# Substitutions in a nanobody modelled against a Deinococcus helix-turn-helix domain protein

The target was a helix-turn-helix domain protein from Deinococcus, possibly a single domain of it: MDLDQKLRQQLRAEMARQGVTQAELARRLGVQAPTVAQVVTGRRGHIPRSLVQILDELGLTLTVCPKDEQP

The starting nanobody, numbered sequentially along its chain, was: QVQLQESGGGLVAAGGSLRLSCAASGNTDSIDITGWYRQAPGKERELVASITSGGFTNYADSVKGRFTISRDNAKNTVYLAMASLKPEDTAVYYCAAGYLTISRRGPFSPEAWAYWGQGTQVTVSS

This is the structural model for those sequences.
């Protein structure tokens, strides 16, 4: 699994755990719902600033870990 | 197992340039991020730059605009191009590689990186 797929899977799991929908994120960030959907689904294969903004809104960050932690 | 080997260090005059290389071998397909650390005598190691497997870069404020991190996936090599070098850049430069995850944890710490190179000395003369 490439990094983009791994991170998007983790993001979706975190959104589910927090009970936050794509529509709610779009509202909080002041962006259009399709913009959030493109980030959450990982249709473009890099780490855009909008992913970092979504993570920050959820109280999250990207961090380094010593093992490949896959769910 | 991943092995990292740095090269390209040396002595350079202030204002000069160097390019460091970090060649990775072994099971490199799963590496999420490569970073360059440096450690000056009597100082703690500090993260200088990092690049993800997808090309997302990050830099310490002290090197922004002067250093560029890049990768060549065909060669499994990450480069640190250093320009406008200052005596303050004198340090041993270490390559590190690791895995990324989403968490509530704070900034990168040296203990979090799975693999390290041996280091290469960069000396900038005034």
């Amino acid at each position: 699994m490439d990094l983009d797929q791994k991170l998007r899977q983790q993001l979706r799991a975190e959104m589910a755990r927090q009970g936050v929908t794509q529509a709610e994120l779009a509202r909080r960030l002041g962006v259009q719902a399709p913009t959030v959907a493109q980030v959450v689904t990982g249709r473009r294969g890099h780490i855009p600033r909008s992913l970092v903004q979504i993570l920050d809104e959820l109280g999250l960050t990207l961090t380094v870990c010593p093992k490949d932690e896959q769910p | 197992q991943v092995q990292l080997q740095e090269s390209g260090g040396g002595l350079v005059a202030a204002g000069g340039s160097l390019r460091l290389s970090c060649a990775a071998s072994g099971n490199t397909d799963s590496i999420d991020i490569t970073g360059w650390y440096r450690q000056a005598p009597g100082k703690e190691r500090e993260l200088v730059a990092s690049i993800t497997s997808g090309g997302f870069t990050n830099y310490a404020d002290s090197v922004k605009g002067r250093f560029t991190i890049s990768r060549d996936n065909a060669k499994n090599t990450v480069y640190l191009a250093m320009a406008s070098l200052k005596p303050e850049d004198t340090a041993v430069y270490y390559c590190a590689a690791g895995y990324l995850t989403i968490s509530r944890r704070g900034p990168f710490s040296p203990e979090a990186w799975a693999y390290w190179g041996q280091g290469t000395q960069v000396t900038v003369s005034s």

All structures were predicted, and each outcome was inferred from a computed interface score rather than measured.

## Design 1: Thr101→Ser, Ser103→Thr, Phe108→Tyr

In the binder's CDR3, Thr101 hydrogen-bonded to target Gln10 and paired backbones with target Thr63. Ser103 paired likewise with target Thr61, and Phe108 lay against target Thr63 and Val64. Predicted binding was greatly reduced, and the starting design remained the incumbent. No reliable pose emerged. These conservative changes may have disturbed pairing with the target's strand, but their effects could not be separated.

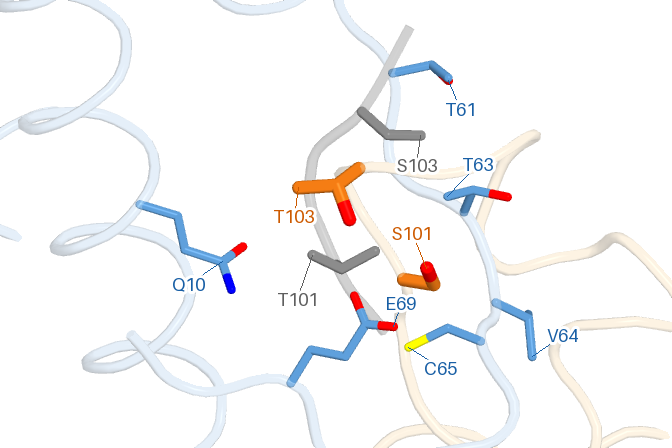
Thr101→Ser and Ser103→Thr (old side chains gray, new orange), overlaid on the earlier pose beside target Gln10, Thr61 and Thr63 (blue). These views use one predicted model apiece and draw its polar contacts as dashes; the description keeps to bonds found in a majority of the models.

## Design 2: Asp32→Glu, Ser103→Gln

Asp32, in CDR1, formed a salt bridge with target Lys6, touched target Leu3 and sat near the like-charged target Asp68. Ser103 bonded to the backbone of target Thr61. The design was far inferior by the score and could not be placed with confidence. Glutamate preserves the charge, so its extra length, or glutamine's, may have fitted poorly.

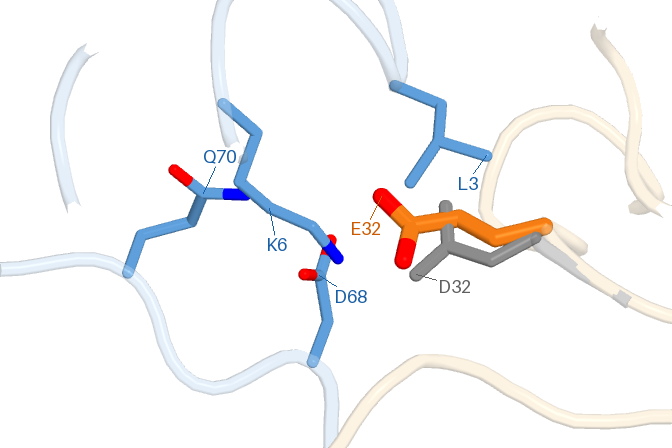
Asp32→Glu on the earlier pose, with target Leu3, Lys6 and Asp68.

## Design 3: Phe56→Ser, Phe108→Ile

Phe56, in CDR2, rested on target Ile47, while Phe108 covered target Thr63 and Val64. Predicted binding improved, and both substitutions were carried forward.

Ser56 still touched target Ile47, and Ile108 kept only target Val64. Elsewhere, binder Ile33 reached target Val64, and binder Thr101 gained a hydrogen bond to target Glu69. Removing the bulky rings may have let the loops settle closer, with isoleucine preserving hydrophobic contact, although neither substitution was tested alone.

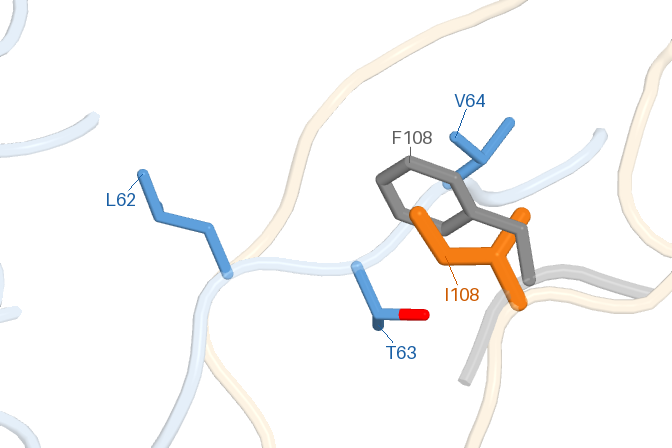
Phe108→Ile with target Leu62, Thr63 and Val64.

## Design 4: Tyr99→Trp, Thr101→Tyr

Tyr99, in CDR3, paired backbones with target Cys65 and lay along the target from Cys65 to Asp68. Thr101 hydrogen-bonded to target Gln10, Thr63 and Glu69. Predicted binding fell sharply, leaving no dependable model of the complex. Either enlarged side chain might have been hard to accommodate while the backbones stayed paired.

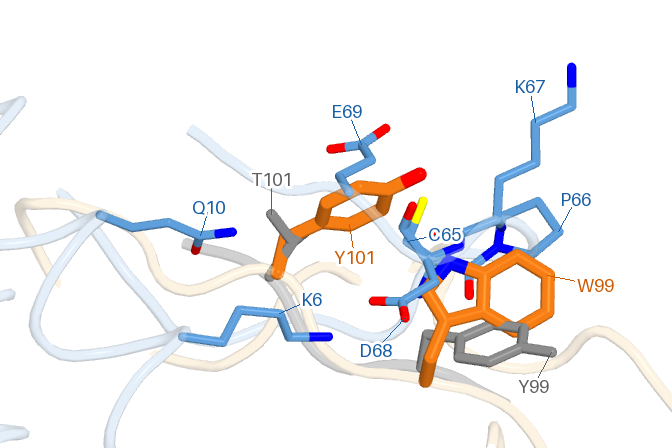
Tyr99→Trp and Thr101→Tyr on the earlier pose, with target Gln10 and Cys65 through Glu69.

## Design 5: Ser103→Thr, Arg105→Asp

Ser103 paired with target Thr61, whereas Arg105, further along CDR3, only grazed target Asp56, Gly59 and Thr61. This design scored far below the incumbent, and its placement was uncertain. The new aspartate may have been repelled by target Asp56, or threonine's branch may have crowded the paired strands.

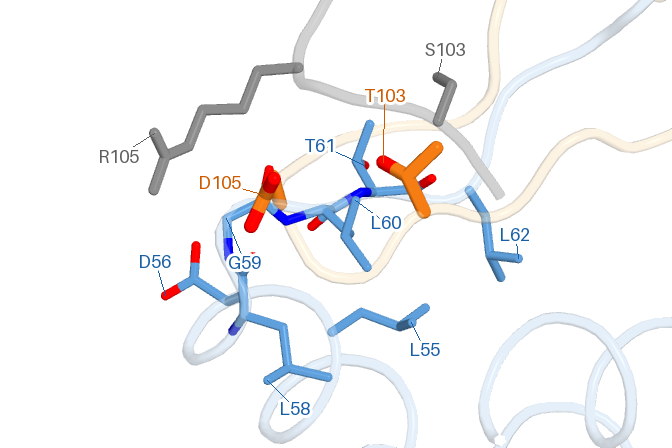
Ser103→Thr and Arg105→Asp on the earlier pose, with target Asp56, Gly59 and Thr61.

## Design 6: Ser30→Gly, Ile33→Ala

Within CDR1, Ser30 made marginal contact with target Asp68, and Ile33 leaned on target Val64. A large reduction in predicted binding followed, with no trustworthy pose. Alanine was probably too short to reach the valine, and glycine may have loosened the loop.

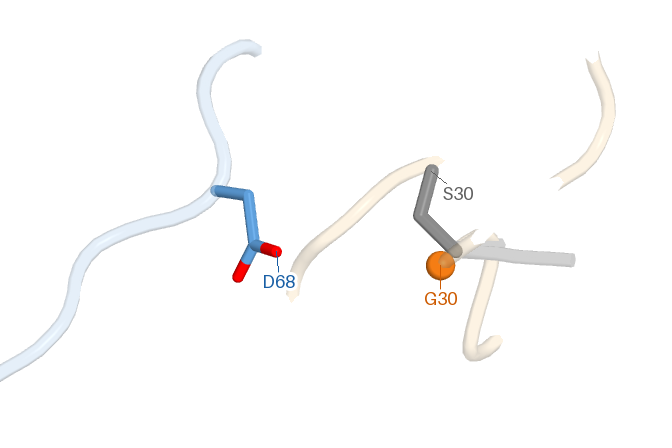
Ser30→Gly on the earlier pose, with target Asp68.

## Design 7: Ser56→Arg, Tyr99→Ser

Ser56 touched target Ile47, and Tyr99 spanned target Cys65 to Asp68. By the score, the result was markedly inferior, and its contacts could not be assigned. Serine would offer much less packing surface than tyrosine, while arginine would bring bulk and charge beside a hydrophobic residue.

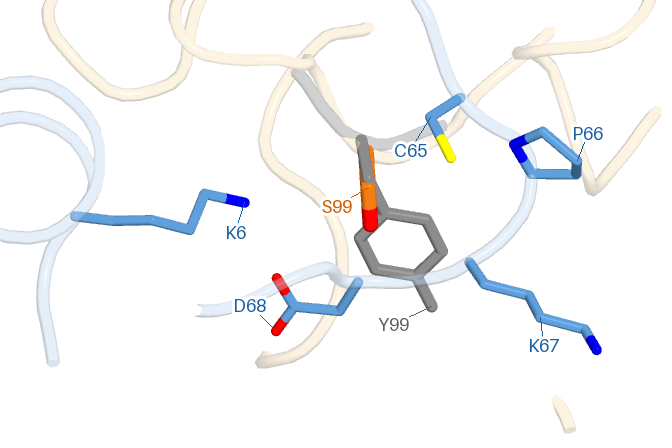
Tyr99→Ser on the earlier pose, with target Cys65 through Asp68.

## Design 8: Gly54→Thr, Leu100→Ile

Gly54, in CDR2, brushed target His46. Leu100, in CDR3, contacted target Leu3 and Val64, and its backbone hydrogen-bonded to target Lys6. Predicted binding was strongly reduced, and the pose was unresolved. Isoleucine branches closer to the backbone than leucine and may have fitted this hydrophobic site badly, though the pair did not isolate that effect.

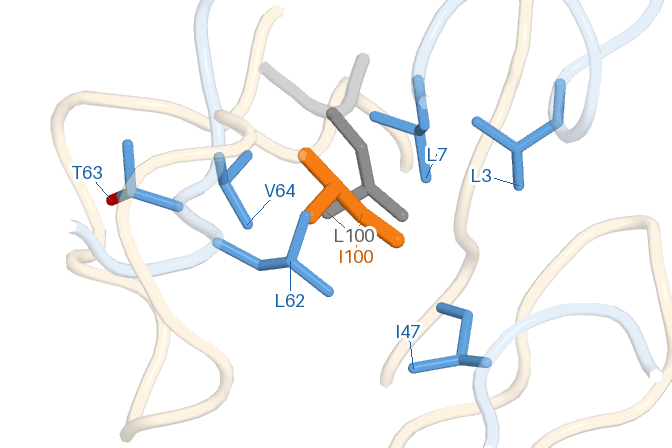
Leu100→Ile on the earlier pose, with target Leu3, Leu62 and Val64.

## Design 9: Ser103→Gly, Gly106→Ser

Ser103 made its backbone bond to target Thr61, and Gly106, also in CDR3, lay at the fringe of target Thr61 and Thr63. The incumbent proved far superior by the score. The variant had no convincing pose. Adding flexibility at the paired residue while removing it at position 106 could have reshaped the loop.

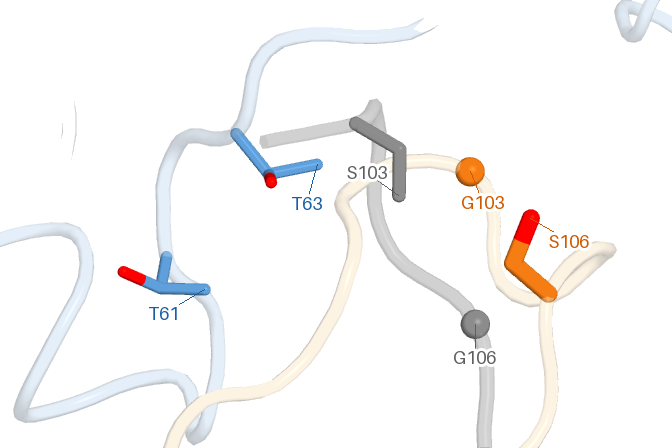
Ser103→Gly and Gly106→Ser with target Thr61 and Thr63.

## Design 10: Asp32→Trp, Ile108→Thr, Ala112→Val

Asp32 supplied the salt bridge to target Lys6, while CDR3 residues Ile108 and Ala112 both met target Val64. Predicted binding dropped steeply, and no reliable complex was obtained. Plausible causes included the lost charge pair and a more polar or more crowded environment around the target's valine.

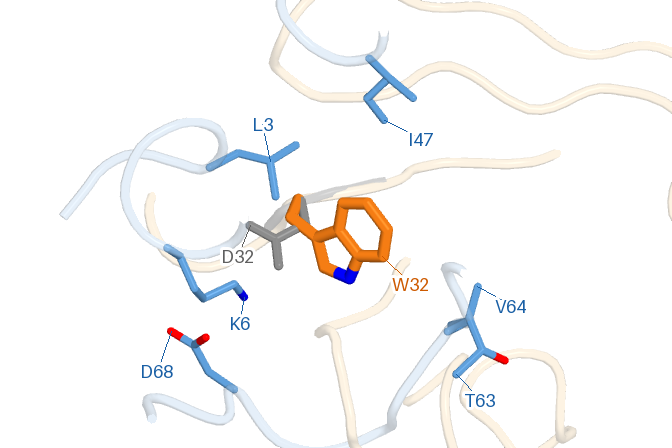
Asp32→Trp on the earlier pose, with target Leu3, Lys6 and Asp68.

## Design 11: Gly54→Arg, Tyr99→Lys

Gly54 scarcely reached target His46, whereas Tyr99 ran alongside target Cys65 to Asp68. The score placed this design far behind the incumbent, without a well-defined pose. Lysine lacks tyrosine's flat ring and might have been repelled by target Lys67; arginine's contribution was unclear.

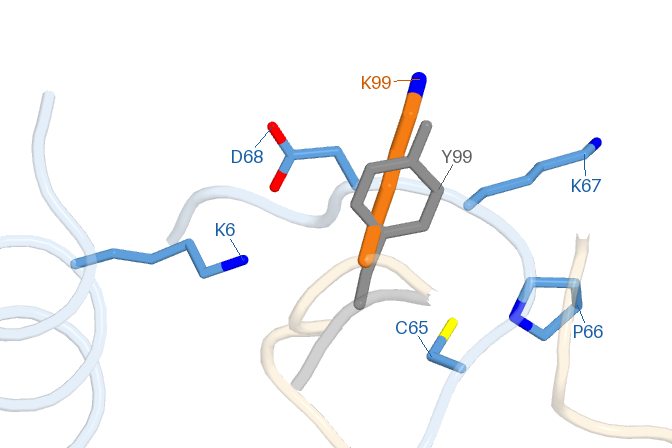
Tyr99→Lys on the earlier pose, with target Pro66, Lys67 and Asp68.

## Design 12: Tyr99→Arg, Ile102→Trp, Ala112→Phe

Ile102, in CDR3, sat among target Leu7, Gln10, Leu11, Leu55 and Leu60. Tyr99 lined target Cys65 to Asp68, and Ala112 touched target Val64. Predicted binding was much reduced, and the new contacts were indeterminate. Tryptophan may have overfilled the leucine-lined pocket, although crowding by phenylalanine or loss of the tyrosine could also have been responsible.

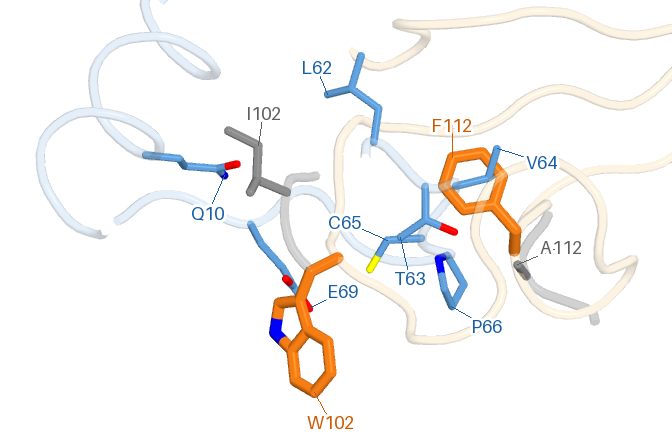
Ile102→Trp and Ala112→Phe on the earlier pose, with target Gln10, Leu62 and Val64.

## Design 13: Thr101→His, Ile102→Val, Ala112→Ser

Thr101 hydrogen-bonded to target Gln10, Thr63 and Glu69 and touched target Cys65. Ile102 occupied the leucine-lined pocket, and Ala112 adjoined target Val64. The design was superior by the score and became the incumbent.

His101 kept the bonds to target Gln10 and Thr63, and also hydrogen-bonded to target Asp68 and the Glu69 backbone. It lay against target Lys6, Cys65 and the tail from Asp68 to Pro71. Val102 lost target Leu11, but its backbone gained a bond to target Gln70. Ser112 stayed on target Val64 and paired backbones with target Cys65, while binder Leu100 reached target Leu62. Histidine's compact, polar ring may have organized the tail, but the gain belonged to the substitutions jointly.

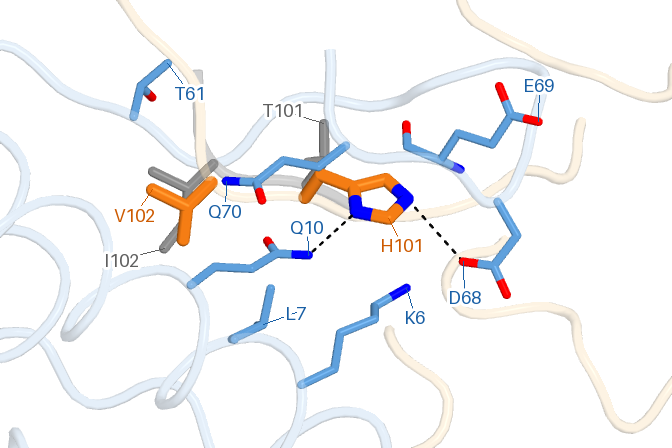
Thr101→His and Ile102→Val with target Lys6, Leu7, Gln10 and Asp68 through Gln70.

## Design 14: Gly55→Ser, Ser112→Leu

Gly55, in CDR2, had no consistent target contact, while Ser112 met target Val64 and Cys65. The substitutions reduced predicted binding severely and left the pose in doubt. Leucine may have been too large so near the strand; contacts offered no explanation for any effect at position 55.

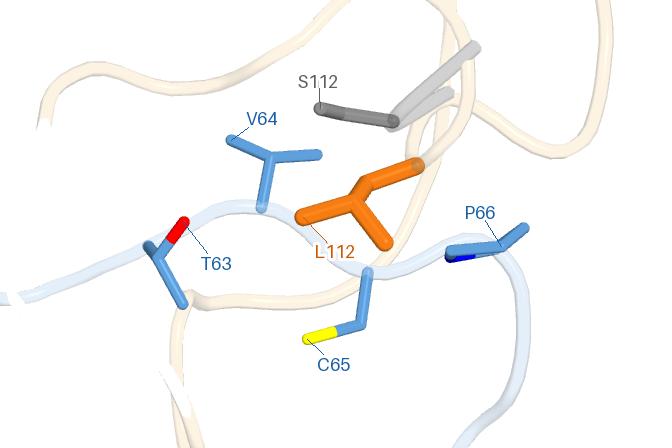
Ser112→Leu on the earlier pose, with target Val64 and Cys65.

## Design 15: Asp32→Leu, Arg105→Leu

In this incumbent, both residues formed salt bridges, Asp32 with target Lys6 and Arg105 with target Asp56. The variant was far inferior by the score and lacked a credible pose. Losing the partner of target Lys6, or placing hydrophobic side chains in charged surroundings, may have been costly.

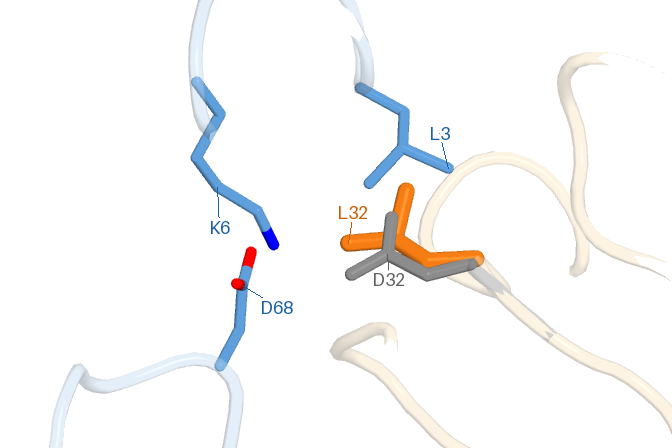
Asp32→Leu on the earlier pose, with target Leu3, Lys6 and Asp68.

## Design 16: Gly54→Thr, Arg105→Gly

Gly54 now skimmed target Gly45, and Arg105 held its salt bridge with target Asp56. Predicted binding was improved, and both substitutions were retained.

Thr54 rested against target Asp4, while Gly105 made only slight contact with target Thr61. The salt bridge was therefore dispensable here, perhaps offset by threonine's added surface or by a more relaxed CDR3 turn. Gly54→Thr had also appeared in design 8, which pointed to Leu100→Ile as the likelier liability there, although the incumbents differed.

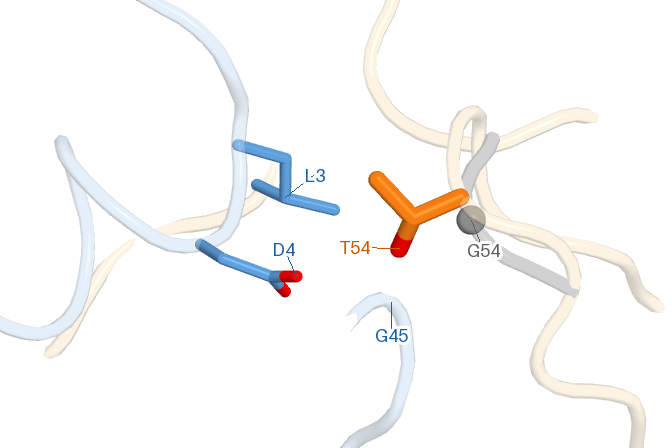
Gly54→Thr with target Leu3, Asp4 and Gly45.

## The final design and the target's preferences

Design 16 was the best overall, with predicted binding greatly improved over the start and a confidently modelled interface. It carried Gly54→Thr, Phe56→Ser, Thr101→His, Ile102→Val, Arg105→Gly, Phe108→Ile and Ala112→Ser.

Its sequence was: QVQLQESGGGLVAAGGSLRLSCAASGNTDSIDITGWYRQAPGKERELVASITSTGSTNYADSVKGRFTISRDNAKNTVYLAMASLKPEDTAVYYCAAGYLHVSRGGPISPESWAYWGQGTQVTVSS

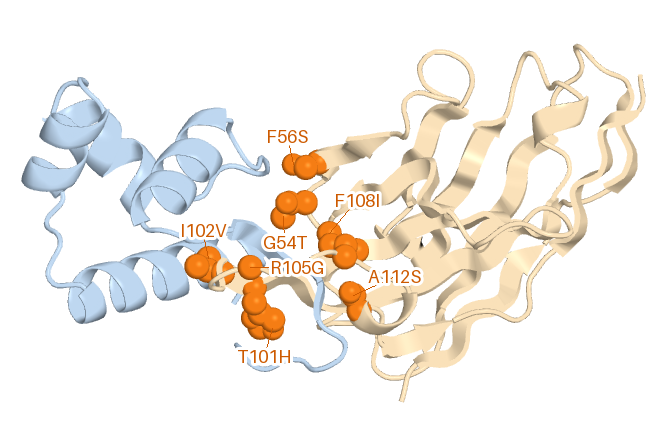
The final complex, with the target pale blue, the binder pale orange and the substituted side chains as orange spheres.

The predictions favored a CDR3 that paired with the target's strand, joining binder positions 99, 101 and 103 to target Cys65, Thr63 and Thr61, respectively. Along it, they favored tyrosine at 99, leucine at 100, a hydrogen-bonding histidine at 101, a modest aliphatic residue at 102 for the leucine-lined pocket, and serine at 103. Target Val64 was best surrounded by the binder's hydrophobic Ile33, Leu100, Ile108 and Trp113, with a small residue at 112. At the periphery, the preferred binder had aspartate at 32 facing target Lys6, small polar residues at 54 and 56, and glycine at 105.

The predictions disfavored every design that replaced binder Asp32, Tyr99 or Ser103, or that put a larger hydrophobic side chain at 102 or 112. Because substitutions always came in groups, these preferences were better supported for combinations than for single residues.